Questions on a minibinder for a DUF2442 domain-containing protein

The surface that the binder covers is built mostly from strands, with a few loop residues between them. It offers an exposed tryptophan, a scatter of acidic side chains, a few lysines and some small or greasy patches. It belongs to a DUF2442 domain-containing protein from Alteromonadales, and the binder is a 63-residue minibinder. Every structure and every verdict on binding below is computed; none comes from an experiment.

Target sequence: MNKLSISEAANKHVTIDFNDYDNPKWSEAEKILEVELSFDRIGNQVAGIDEGIFPSFIKDDIKIDAGWDNWSGCYLLSTSKQGDELLKQLAVRLSK
Starting binder sequence: SREDIFIIVNPEAGVAVLKIGGKIVRMDSDQSIEEVLEYLRENLDLSEDDIRYIEEILRRELQ

Folding the sequences together gives this model.
Amino acid sequence: MNKLSISEAANKHVTIDFNDYDNPKWSEAEKILEVELSFDRIGNQVAGIDEGIFPSFIKDDIKIDAGWDNWSGCYLLSTSKQGDELLKQLAVRLSK
Amino acid sequence: SREDIFIIVNPEAGVAVLKIGGKIVRMDSDQSIEEVLEYLRENLDLSEDDIRYIEEILRRELQ
């Protein structure tokens, strides 16, 4: 069972770690945000050896940062209270 | 202890992720180094020497 971790980031907002580098829930999360919830993808992809940054998900005043690192796998990072509630709901939905 | 502190920096994106005693500390692209250090002081039991060590790496690598 591929697991998610939900926690607080250094910006004091919610972050979700997908843990496994091939966690299928990552692509499911991308589809929910982008297709179902109509978030735009904004920003450049930056890829390093041990980490990388994906384009952010942006809709209205909600910005969800995205990336990966060797410890967390892919991750989503909220930057607002509205994003926090969104990620909490998303994590519940992905954990069914 | 410094053996429990690991730091990965993305200088192009201006962000870092830290692993301290098994805890992942992730900054967003809009945070300053000072905000991250304040978070560390408030939320982790780190010595001032550990904080200074982390500060030196972040300022050197995120320039």
């Amino acid at each position: 069972m591929n697991k998610l971790s939900i926690s607080e980031a250094a910006n004091k907002h919610v972050t979700i770690d997908f843990n496994d580098y091939d966690n299928p829930k990552w692509s499911e999360a991308e589809k929910i945000l982008e297709v179902e919830l109509s978030f735009d993808r904004i920003g450049n992809q930056v890829a390093g050896i041990d980490e990388g940054i994906f384009p952010s998900f942006i809709k209205d005043d909600i910005k969800i940062d995205a990336g990966w690192d060797n410890w967390s796998g892919c991750y989503l990072l909220s930057t607002s209270k509205q994003g926090d509630e969104l990620l909490k709901q998303l994590a519940v939905r992905l954990s069914k | 202890s410094r053996e429990d502190i690991f730091i990965i920096v993305n200088p192009e994106a201006g962000v870092a992720v830290l692993k301290i005693g098994g805890k992942i500390v992730r900054m967003d692209s809009d945070q300053s180094i000072e905000e991250v250090l304040e978070y560390l002081r408030e939320n982790l039991d780190l010595s001032e020497d550990d904080i200074r060590y982390i500060e030196e790496i972040l300022r050197r690598e995120l320039q």

In the starting model, the binder's Phe6, Ile8, Val17, Lys19 and Ile24 gather around the target's Trp71. The binder's Arg26 reaches the target's Asp17 and Asp69, its Asp30 pairs with the target's Lys63, and its Glu42 pairs with the target's Lys12. Each step below changes the parent, meaning the best design so far, and a mutation is carried forward only if the prediction improves.

Q: What do p.Val9Ala, p.Val17Thr and p.Lys19Arg together do to the binder's affinity for the target?
A: They are predicted to raise it, and all three carry forward. Position 9 is on the binder's first strand and only grazes the target's Glu51, before and after. Positions 17 and 19 are on the second strand. Thr17 keeps Val17's contact with the target's Trp71 but gives up the one with Asp69, while Arg19 covers Trp71 as Lys19 did. Nearby, the binder's Ser29 gains hydrogen bonds to the target's Asp65, and Gln31 loses one to the backbone of Asn11. The new Ser29 bonds may help, but nothing here separates the three mutations.

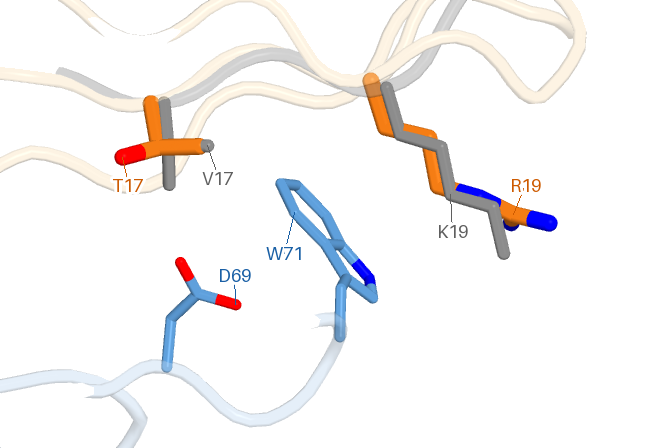
Close-up of p.Val17Thr and p.Lys19Arg near the target's Asp69 and Trp71, with the old side chains in gray, the new ones in orange and the target's residues in blue. Throughout, dashed lines are the polar contacts of just the one model drawn; the discussion ignores those that don't recur across predictions.

Q: Summarise the binding consequence of the p.Leu18Gln variant for the target.
A: Greatly reduced binding is predicted, so the parent stays. Leu18 lies on the binder's second strand and merely brushes the target's Trp71. With Gln18, the model no longer settles on a placement for the binder. So little contact is at stake that the harm probably arises inside the binder, where a polar side chain may be a poor substitute for a greasy one.

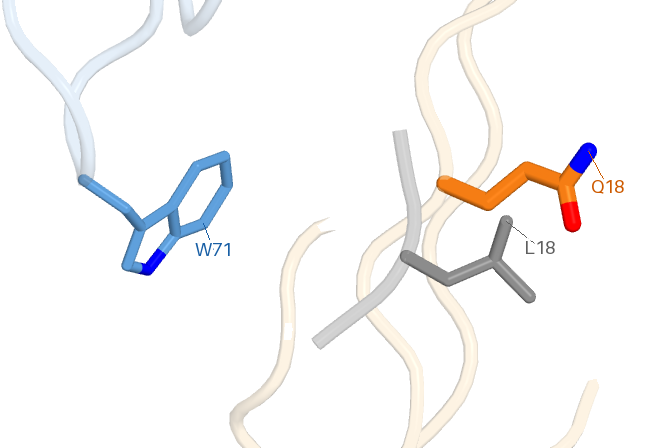
Close-up of p.Leu18Gln near the target's Trp71.

Q: Is p.Val25Thr an upgrade?
A: No, more of a sidegrade by prediction, and the parent keeps Val25. This residue is on the binder's third strand, lightly touching the target's Ala10. Thr25 rests on Ala10 more fully, and the binder's Tyr39 picks up a hydrogen bond to the target's Glu8. Valine and threonine are close in size and shape, which fits the small effect.

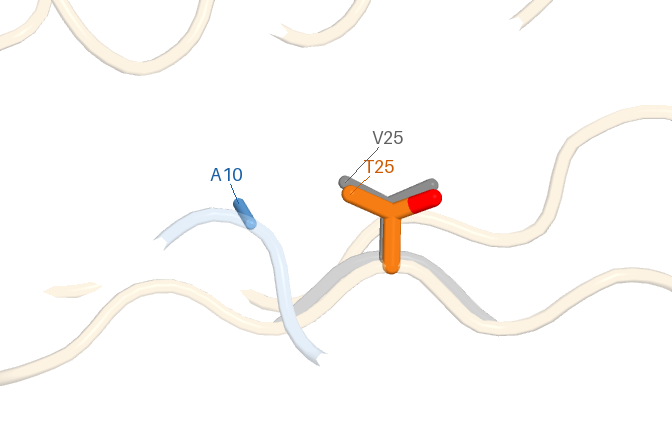
Close-up of p.Val25Thr near the target's Ala10.

Q: What does p.Ala13Val do to the binder's affinity for the target?
A: Nothing meaningful; the predicted affinity holds steady, and Ala13 remains in the parent. Ala13 is in a binder loop, against the target's Ile53. Val13 keeps that contact and adds one with the target's Val46. The extra greasy surface seems to be worth little here, though the contacts don't say why.

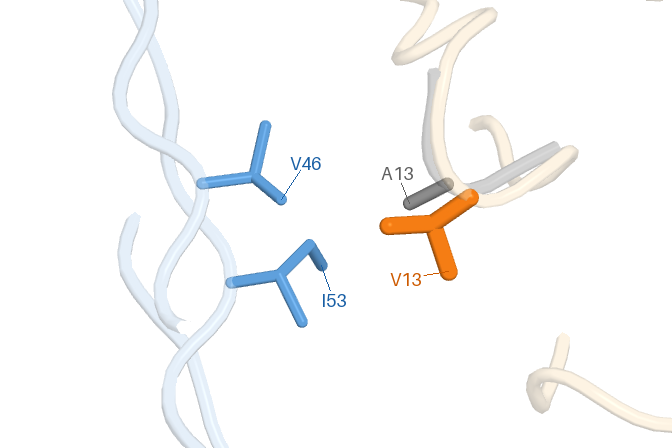
Close-up of p.Ala13Val near the target's Val46 and Ile53.

Q: Summarise the binding consequence of the p.Thr17His variant for the target.
A: Greatly reduced binding is predicted, and Thr17 stays. In the parent, this second-strand residue sits against the target's Trp71. With His17, no placement of the binder is predicted with confidence. Valine and threonine, both compact, are each modelled in contact with Trp71 at this position, so the bulk of the histidine ring is a plausible culprit.

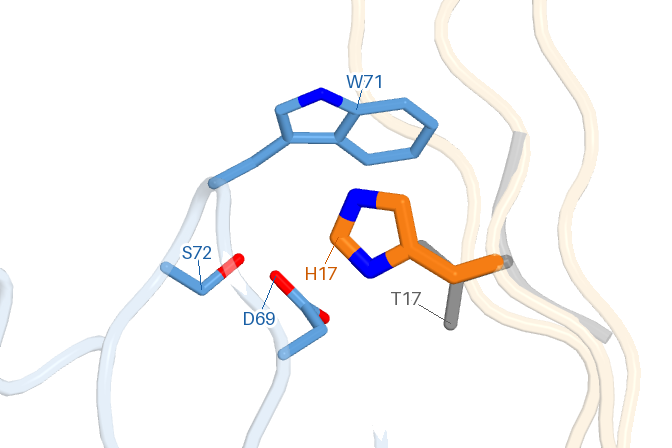
Close-up of p.Thr17His, laid onto the earlier design's pose, near the target's Asp69, Trp71 and Ser72.

Q: Is p.Ile8Leu an upgrade?
A: Yes, an upgrade by prediction, and Leu8 joins the parent. Position 8 is on the binder's first strand. Ile8 touches the target's Glu51 and Trp71; Leu8 keeps both and also reaches Asp50. Close by, the side chain of the binder's Asn10 gains a hydrogen bond to the backbone of the target's Val46. Isoleucine and leucine are equally large and similarly greasy, so the gain probably comes from the different shape.

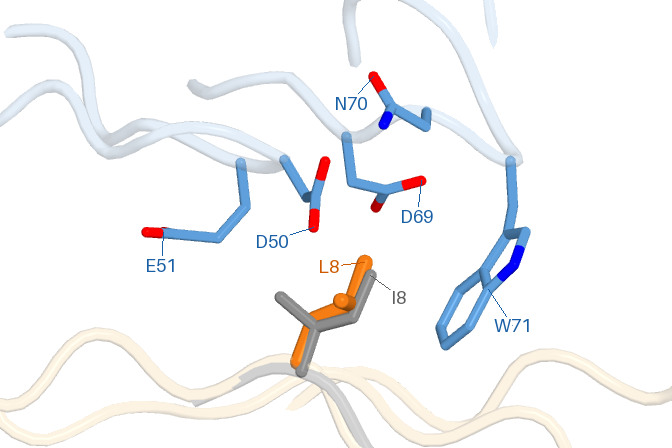
Close-up of p.Ile8Leu near the target's Asp50, Glu51, Asp69, Asn70 and Trp71.

Q: What do p.Ile7Phe, p.Leu8Arg and p.Ala13Glu together do to the binder's affinity for the target?
A: They are predicted to lower it greatly, and none is kept. In the parent, Ile7 grazes the target's Trp71, Leu8 lies against Asp50, Glu51 and Trp71, and Ala13 meets Ile53. With all three replaced, the binder has no reliable predicted placement. Two greasy side chains give way to charged ones, which may cost the packing around Trp71 and Ile53, but the blame can't be divided among the three.

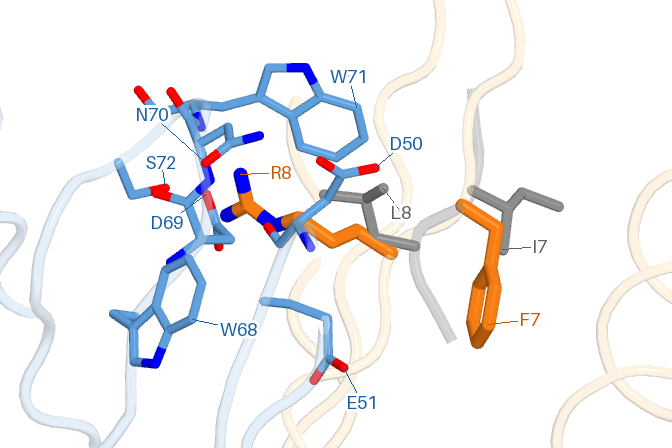
Close-up of p.Ile7Phe and p.Leu8Arg, laid onto the earlier design's pose, near the target's Asp50, Glu51, Trp68, Asp69, Asn70, Trp71 and Ser72.

Q: Summarise the binding consequence of the p.Asp28Asn variant for the target.
A: Greatly reduced binding is predicted, so the parent retains Asp28. This residue, on the binder's third strand, hydrogen-bonds to the target's Asn11, touches Leu77 and Thr79, and lies near the like-charged Asp65. Asn28 keeps only the contact with Leu77. The binder's Thr17 gains a hydrogen bond to the target's Asp69, while Ser29 loses one to Lys63 and Asn10 loses one to the backbone of Val46. Gains and losses are mixed, and they don't fully explain so large a drop.

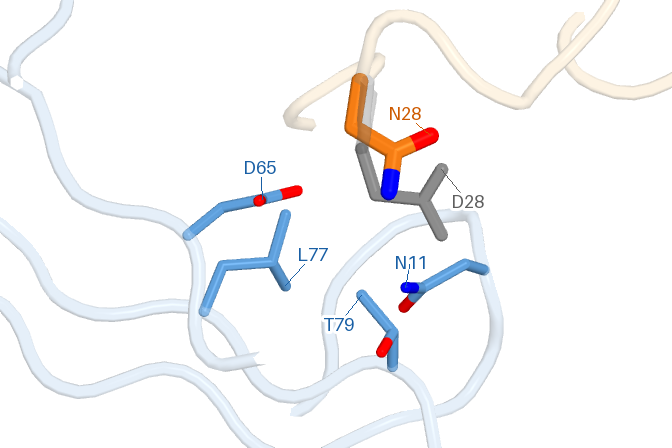
Close-up of p.Asp28Asn near the target's Asn11, Asp65, Leu77 and Thr79.

Q: Is p.Asp28Ser an upgrade?
A: No, a marked downgrade by prediction, and Asp28 stays again. Ser28 only skims the target's Asn11 and Leu77, without the hydrogen bond to Asn11 or the contact with Thr79. As with asparagine, the binder's Ser29 loses its bond to the target's Lys63 and Thr17 gains one to Asp69. Serine is shorter than aspartate, which probably accounts for the thinner contact, if not for the whole drop.

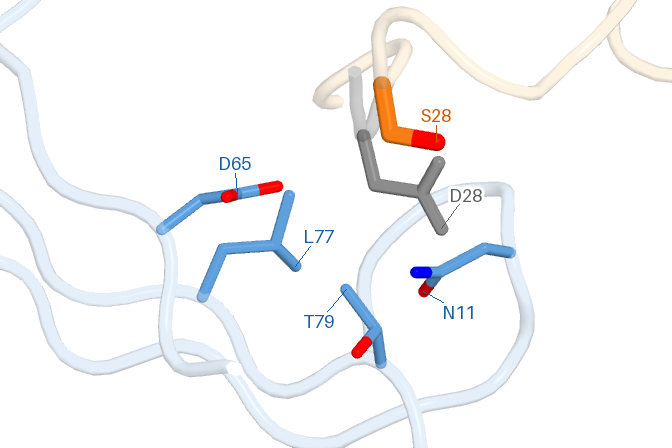
Close-up of p.Asp28Ser near the target's Asn11, Asp65, Leu77 and Thr79.

Q: What does p.Arg26Lys do to the binder's affinity for the target?
A: It is predicted to raise it, and Lys26 enters the parent. Position 26 is on the binder's third strand, where its backbone pairs with that of the target's Ala10. Arg26 forms salt bridges with the target's Asp17 and Asp69 and hydrogen bonds to Thr15 and Ser72. Lys26 keeps the backbone pairing, the Asp17 salt bridge and the Ser72 bond, but gives up Asp69. Meanwhile the binder's Val25, Gln31 and Val36 all come into contact with Ala10. Lysine keeps the positive charge with a slimmer end, which may let the neighbouring residues settle more closely.

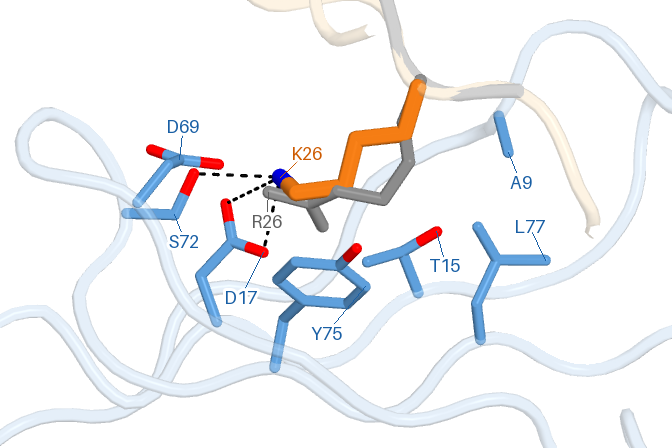
Close-up of p.Arg26Lys near the target's Ala9, Thr15, Asp17, Asp69, Ser72, Tyr75 and Leu77.

Q: Summarise the binding consequence of the p.Ala13Ser, p.Asp28Pro and p.Ser29Asp variant for the target.
A: Greatly reduced binding is predicted, and the parent is unchanged. Ser13 only grazes the target's Ile53. Pro28 touches Asn11 and Leu77 but loses the hydrogen bond to Asn11. Asp29 replaces Ser29, which had hydrogen bonds to the target's Lys63 and Asp65, and the binder's Asp30 loses its salt bridge with Lys63. Trading Ser29's bonds for a negative charge beside Asp65 is a likely cost, though three mutations arrive at once and none can be singled out.

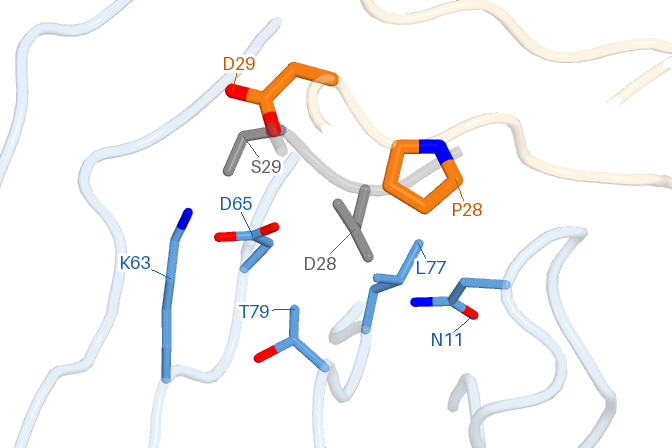
Close-up of p.Asp28Pro and p.Ser29Asp near the target's Asn11, Lys63, Asp65, Leu77 and Thr79.

Q: Is p.Leu18Arg an upgrade?
A: No, a severe downgrade by prediction, and Leu18 stays. The light touch on the target's Trp71 disappears along with any confident placement of the binder. Glutamine fared just as badly here, so the position probably needs a greasy side chain for the binder's own sake, and arginine brings a charge instead.

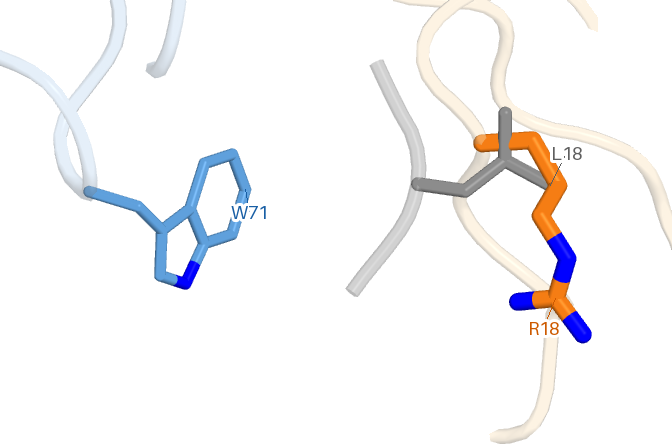
Close-up of p.Leu18Arg near the target's Trp71.

Q: What does p.Asp28Asn do to the binder's affinity for the target, now that the parent carries Lys26?
A: Nothing meaningful; the predicted affinity holds steady, and the parent keeps Asp28. Asn28 gives up the target's Asn11 and Thr79 but hydrogen-bonds to Asp65 and touches Leu77. The binder's Ser29 loses its bonds to the target's Lys63 and Asp65, while Thr17 gains one to Asp69. The same mutation was strongly unfavourable beside Arg26, so its effect seems to depend on the residue at position 26. The contacts don't show why.

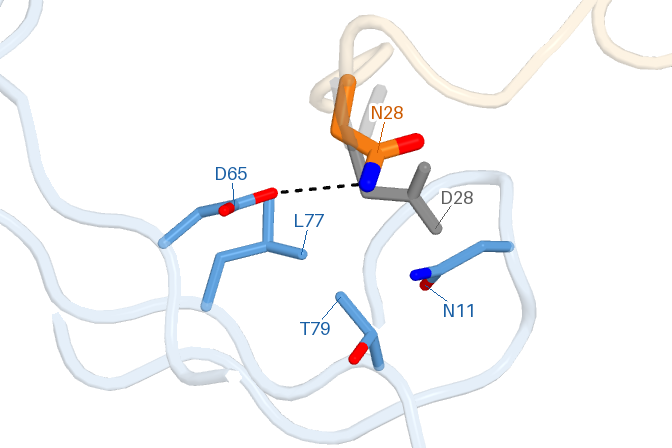
Close-up of p.Asp28Asn near the target's Asn11, Asp65, Leu77 and Thr79.

Q: Summarise the binding consequence of the p.Gln31Phe variant for the target.
A: Greatly reduced binding is predicted, and Gln31 remains. This loop residue's side chain hydrogen-bonds to the backbone of the target's Ala10 and Asn11 and rests against both. With Phe31, the model finds no dependable position for the binder. Phenylalanine's side chain can't form hydrogen bonds of this kind, which is a probable reason for the loss.

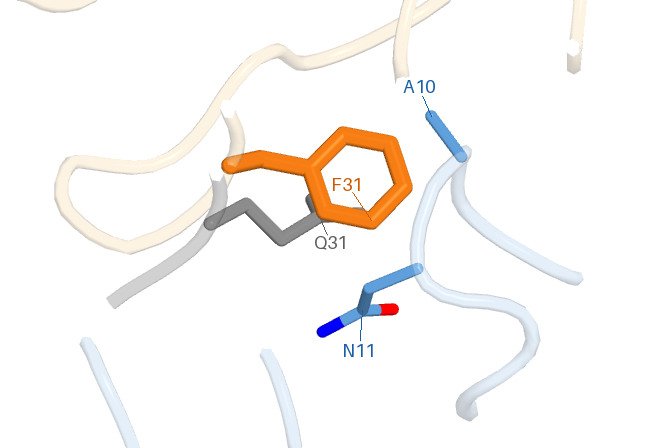
Close-up of p.Gln31Phe near the target's Ala10 and Asn11.

Q: Is p.Asp28Ala an upgrade?
A: No, more of a sidegrade by prediction, so Asp28 is kept. Ala28 still touches the target's Asn11, but the hydrogen bond to it and the contact with Thr79 are gone. The binder's Asp30 also loses its salt bridge with the target's Lys63. Alanine removes a negative charge near the target's Asp65 as well, and with Lys26 in place that relief may offset the lost bond.

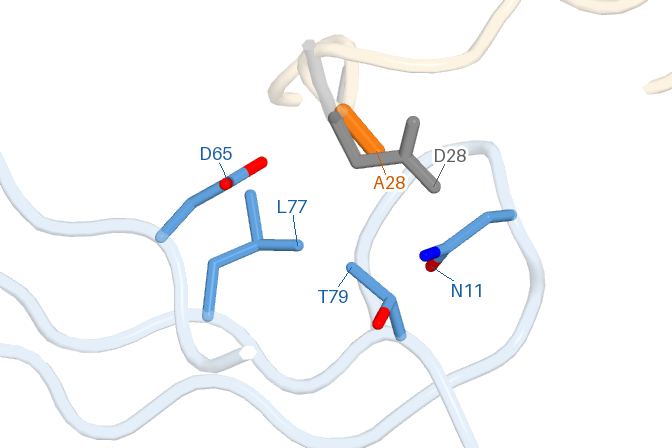
Close-up of p.Asp28Ala near the target's Asn11, Asp65, Leu77 and Thr79.

Q: What do p.Arg19Lys, p.Lys26Arg and p.Asp28Ser together do to the binder's affinity for the target?
A: They are predicted to lower it greatly, and the parent stands. Lys19 still covers the target's Trp71, and Arg26 recovers its salt bridge with Asp69 and its bond to Thr15. Ser28, however, barely meets Asn11, Asp65 and Leu77, and the binder's Ser29 loses its bonds to Lys63 and Asp65. Arg26 with Ser28 was also poor when position 19 held arginine, so that pairing is the likelier problem, and Lys19 doesn't rescue it.

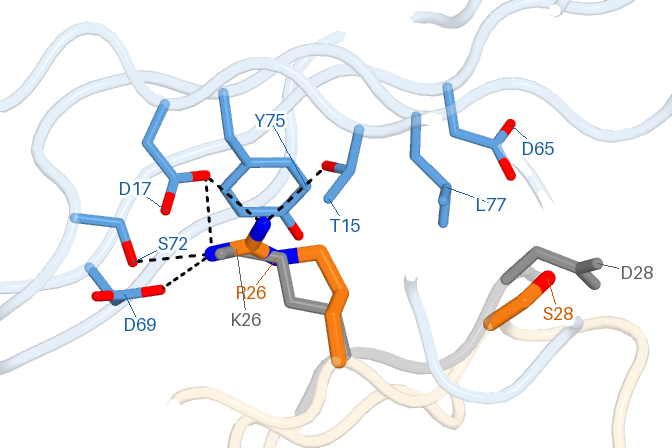
Close-up of p.Lys26Arg and p.Asp28Ser near the target's Thr15, Asp17, Asp65, Asp69, Ser72, Tyr75 and Leu77.

Q: Summarise the binding consequence of the p.Lys26Arg, p.Asp28Arg and p.Tyr39Trp variant for the target.
A: Greatly reduced binding is predicted, and nothing is carried forward. Arg26 bridges to the target's Asp17 and Asp69 but loses the backbone pairing with Ala10. Arg28 touches Asn11 and Leu77 without the former hydrogen bond. On the binder's first helix, Tyr39 had a hydrogen bond to the target's Glu8 and contacts with Ala9, Ala10 and Lys12; Trp39 just grazes Ala10. Tryptophan is bulkier and lacks tyrosine's hydroxyl, which may explain that local loss, but the overall drop belongs to all three mutations.

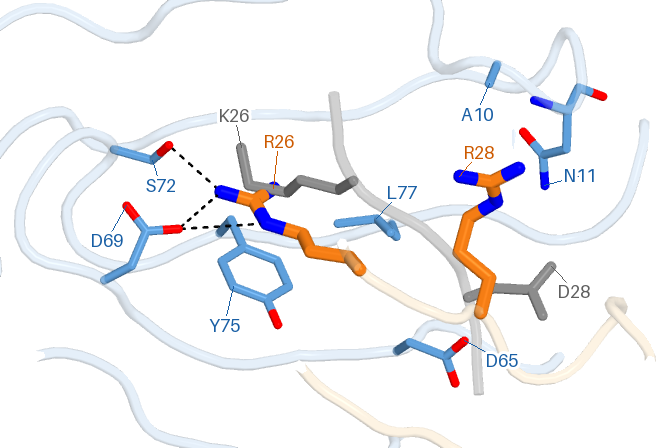
Close-up of p.Lys26Arg and p.Asp28Arg near the target's Ala10, Asn11, Asp65, Asp69, Ser72, Tyr75 and Leu77.

Q: Is p.Phe6Arg an upgrade?
A: No, more of a sidegrade by prediction, and Phe6 stays. Position 6 is on the binder's first strand, against the target's Trp71, and Arg6 keeps that contact. Arginine's long side chain can lie against an aromatic ring much as another ring does, which probably explains the even result.

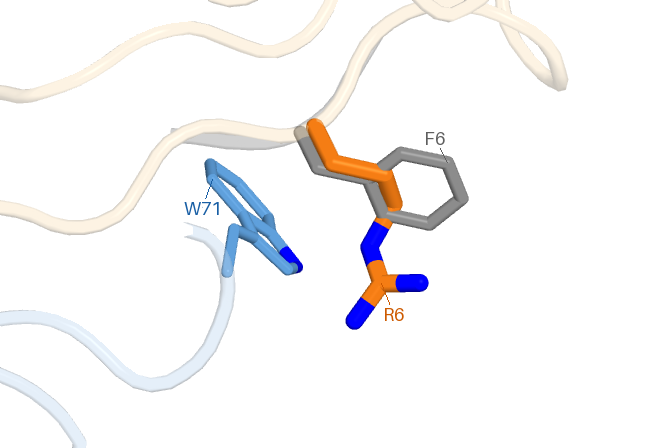
Close-up of p.Phe6Arg near the target's Trp71.

Q: What does p.Asp30Glu do to the binder's affinity for the target?
A: Nothing meaningful; the predicted affinity holds steady, and the parent keeps Asp30. The residue is in a binder loop, paired with the target's Lys63. Glu30 makes the same salt bridge. Both side chains carry a negative charge, so the extra length appears to matter little.

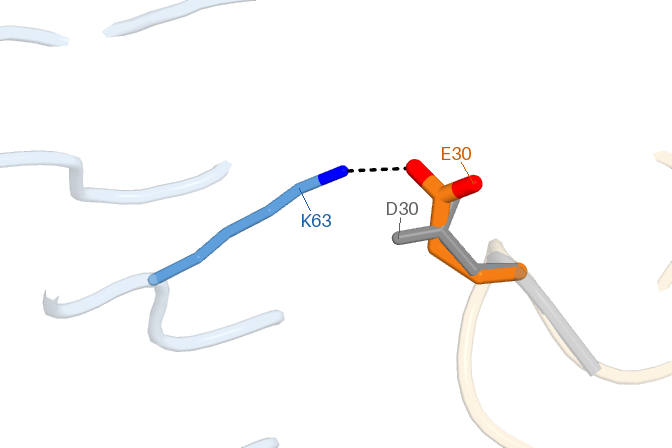
Close-up of p.Asp30Glu near the target's Lys63.

The best design overall is therefore the parent that carries p.Val9Ala, p.Val17Thr, p.Lys19Arg, p.Ile8Leu and p.Arg26Lys, and it is predicted to bind far better than the start.

Final binder sequence: SREDIFILANPEAGVATLRIGGKIVKMDSDQSIEEVLEYLRENLDLSEDDIRYIEEILRRELQ

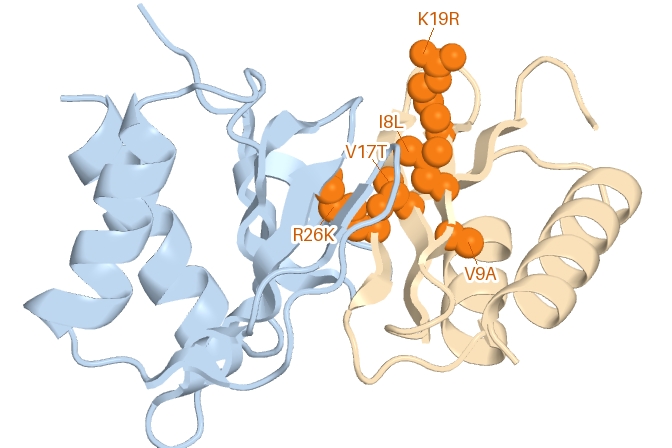
The whole final complex, with the target in pale blue, the binder in pale orange, and the side chains that differ from the start shown as orange spheres.

What does this target want from a binder? The predictions favor a cluster around the target's Trp71. Leucine at position 8 does better than isoleucine, position 17 suits compact valine or threonine but not histidine, and position 6 accepts phenylalanine or arginine. Position 19 touches Trp71 as either lysine or arginine, though neither was tested alone. Leu18 should stay greasy, since both glutamine and arginine there are predicted to be ruinous.

Beside that cluster, position 26 needs a positive charge facing the target's Asp17, and lysine is favored over arginine. Gln31 should keep a side chain that can hydrogen-bond to the backbone of the target's Ala10 and Asn11. Position 30 wants an acid for the target's Lys63, and aspartate and glutamate serve equally well. Positions 13 and 25 tolerate small changes, to valine and threonine respectively.

Position 28 calls for caution. Beside Lys26, aspartate, asparagine and alanine come out about level; beside Arg26, asparagine and serine are both predicted to be much worse than aspartate. Proline and arginine there, aspartate at 29 and tryptophan at 39 appear only in failing combinations, so they are best avoided but not proven culprits. Asn10, Glu12, Ile24 and Glu42 also touch the target in the final model, but no step changes them, so their importance remains open.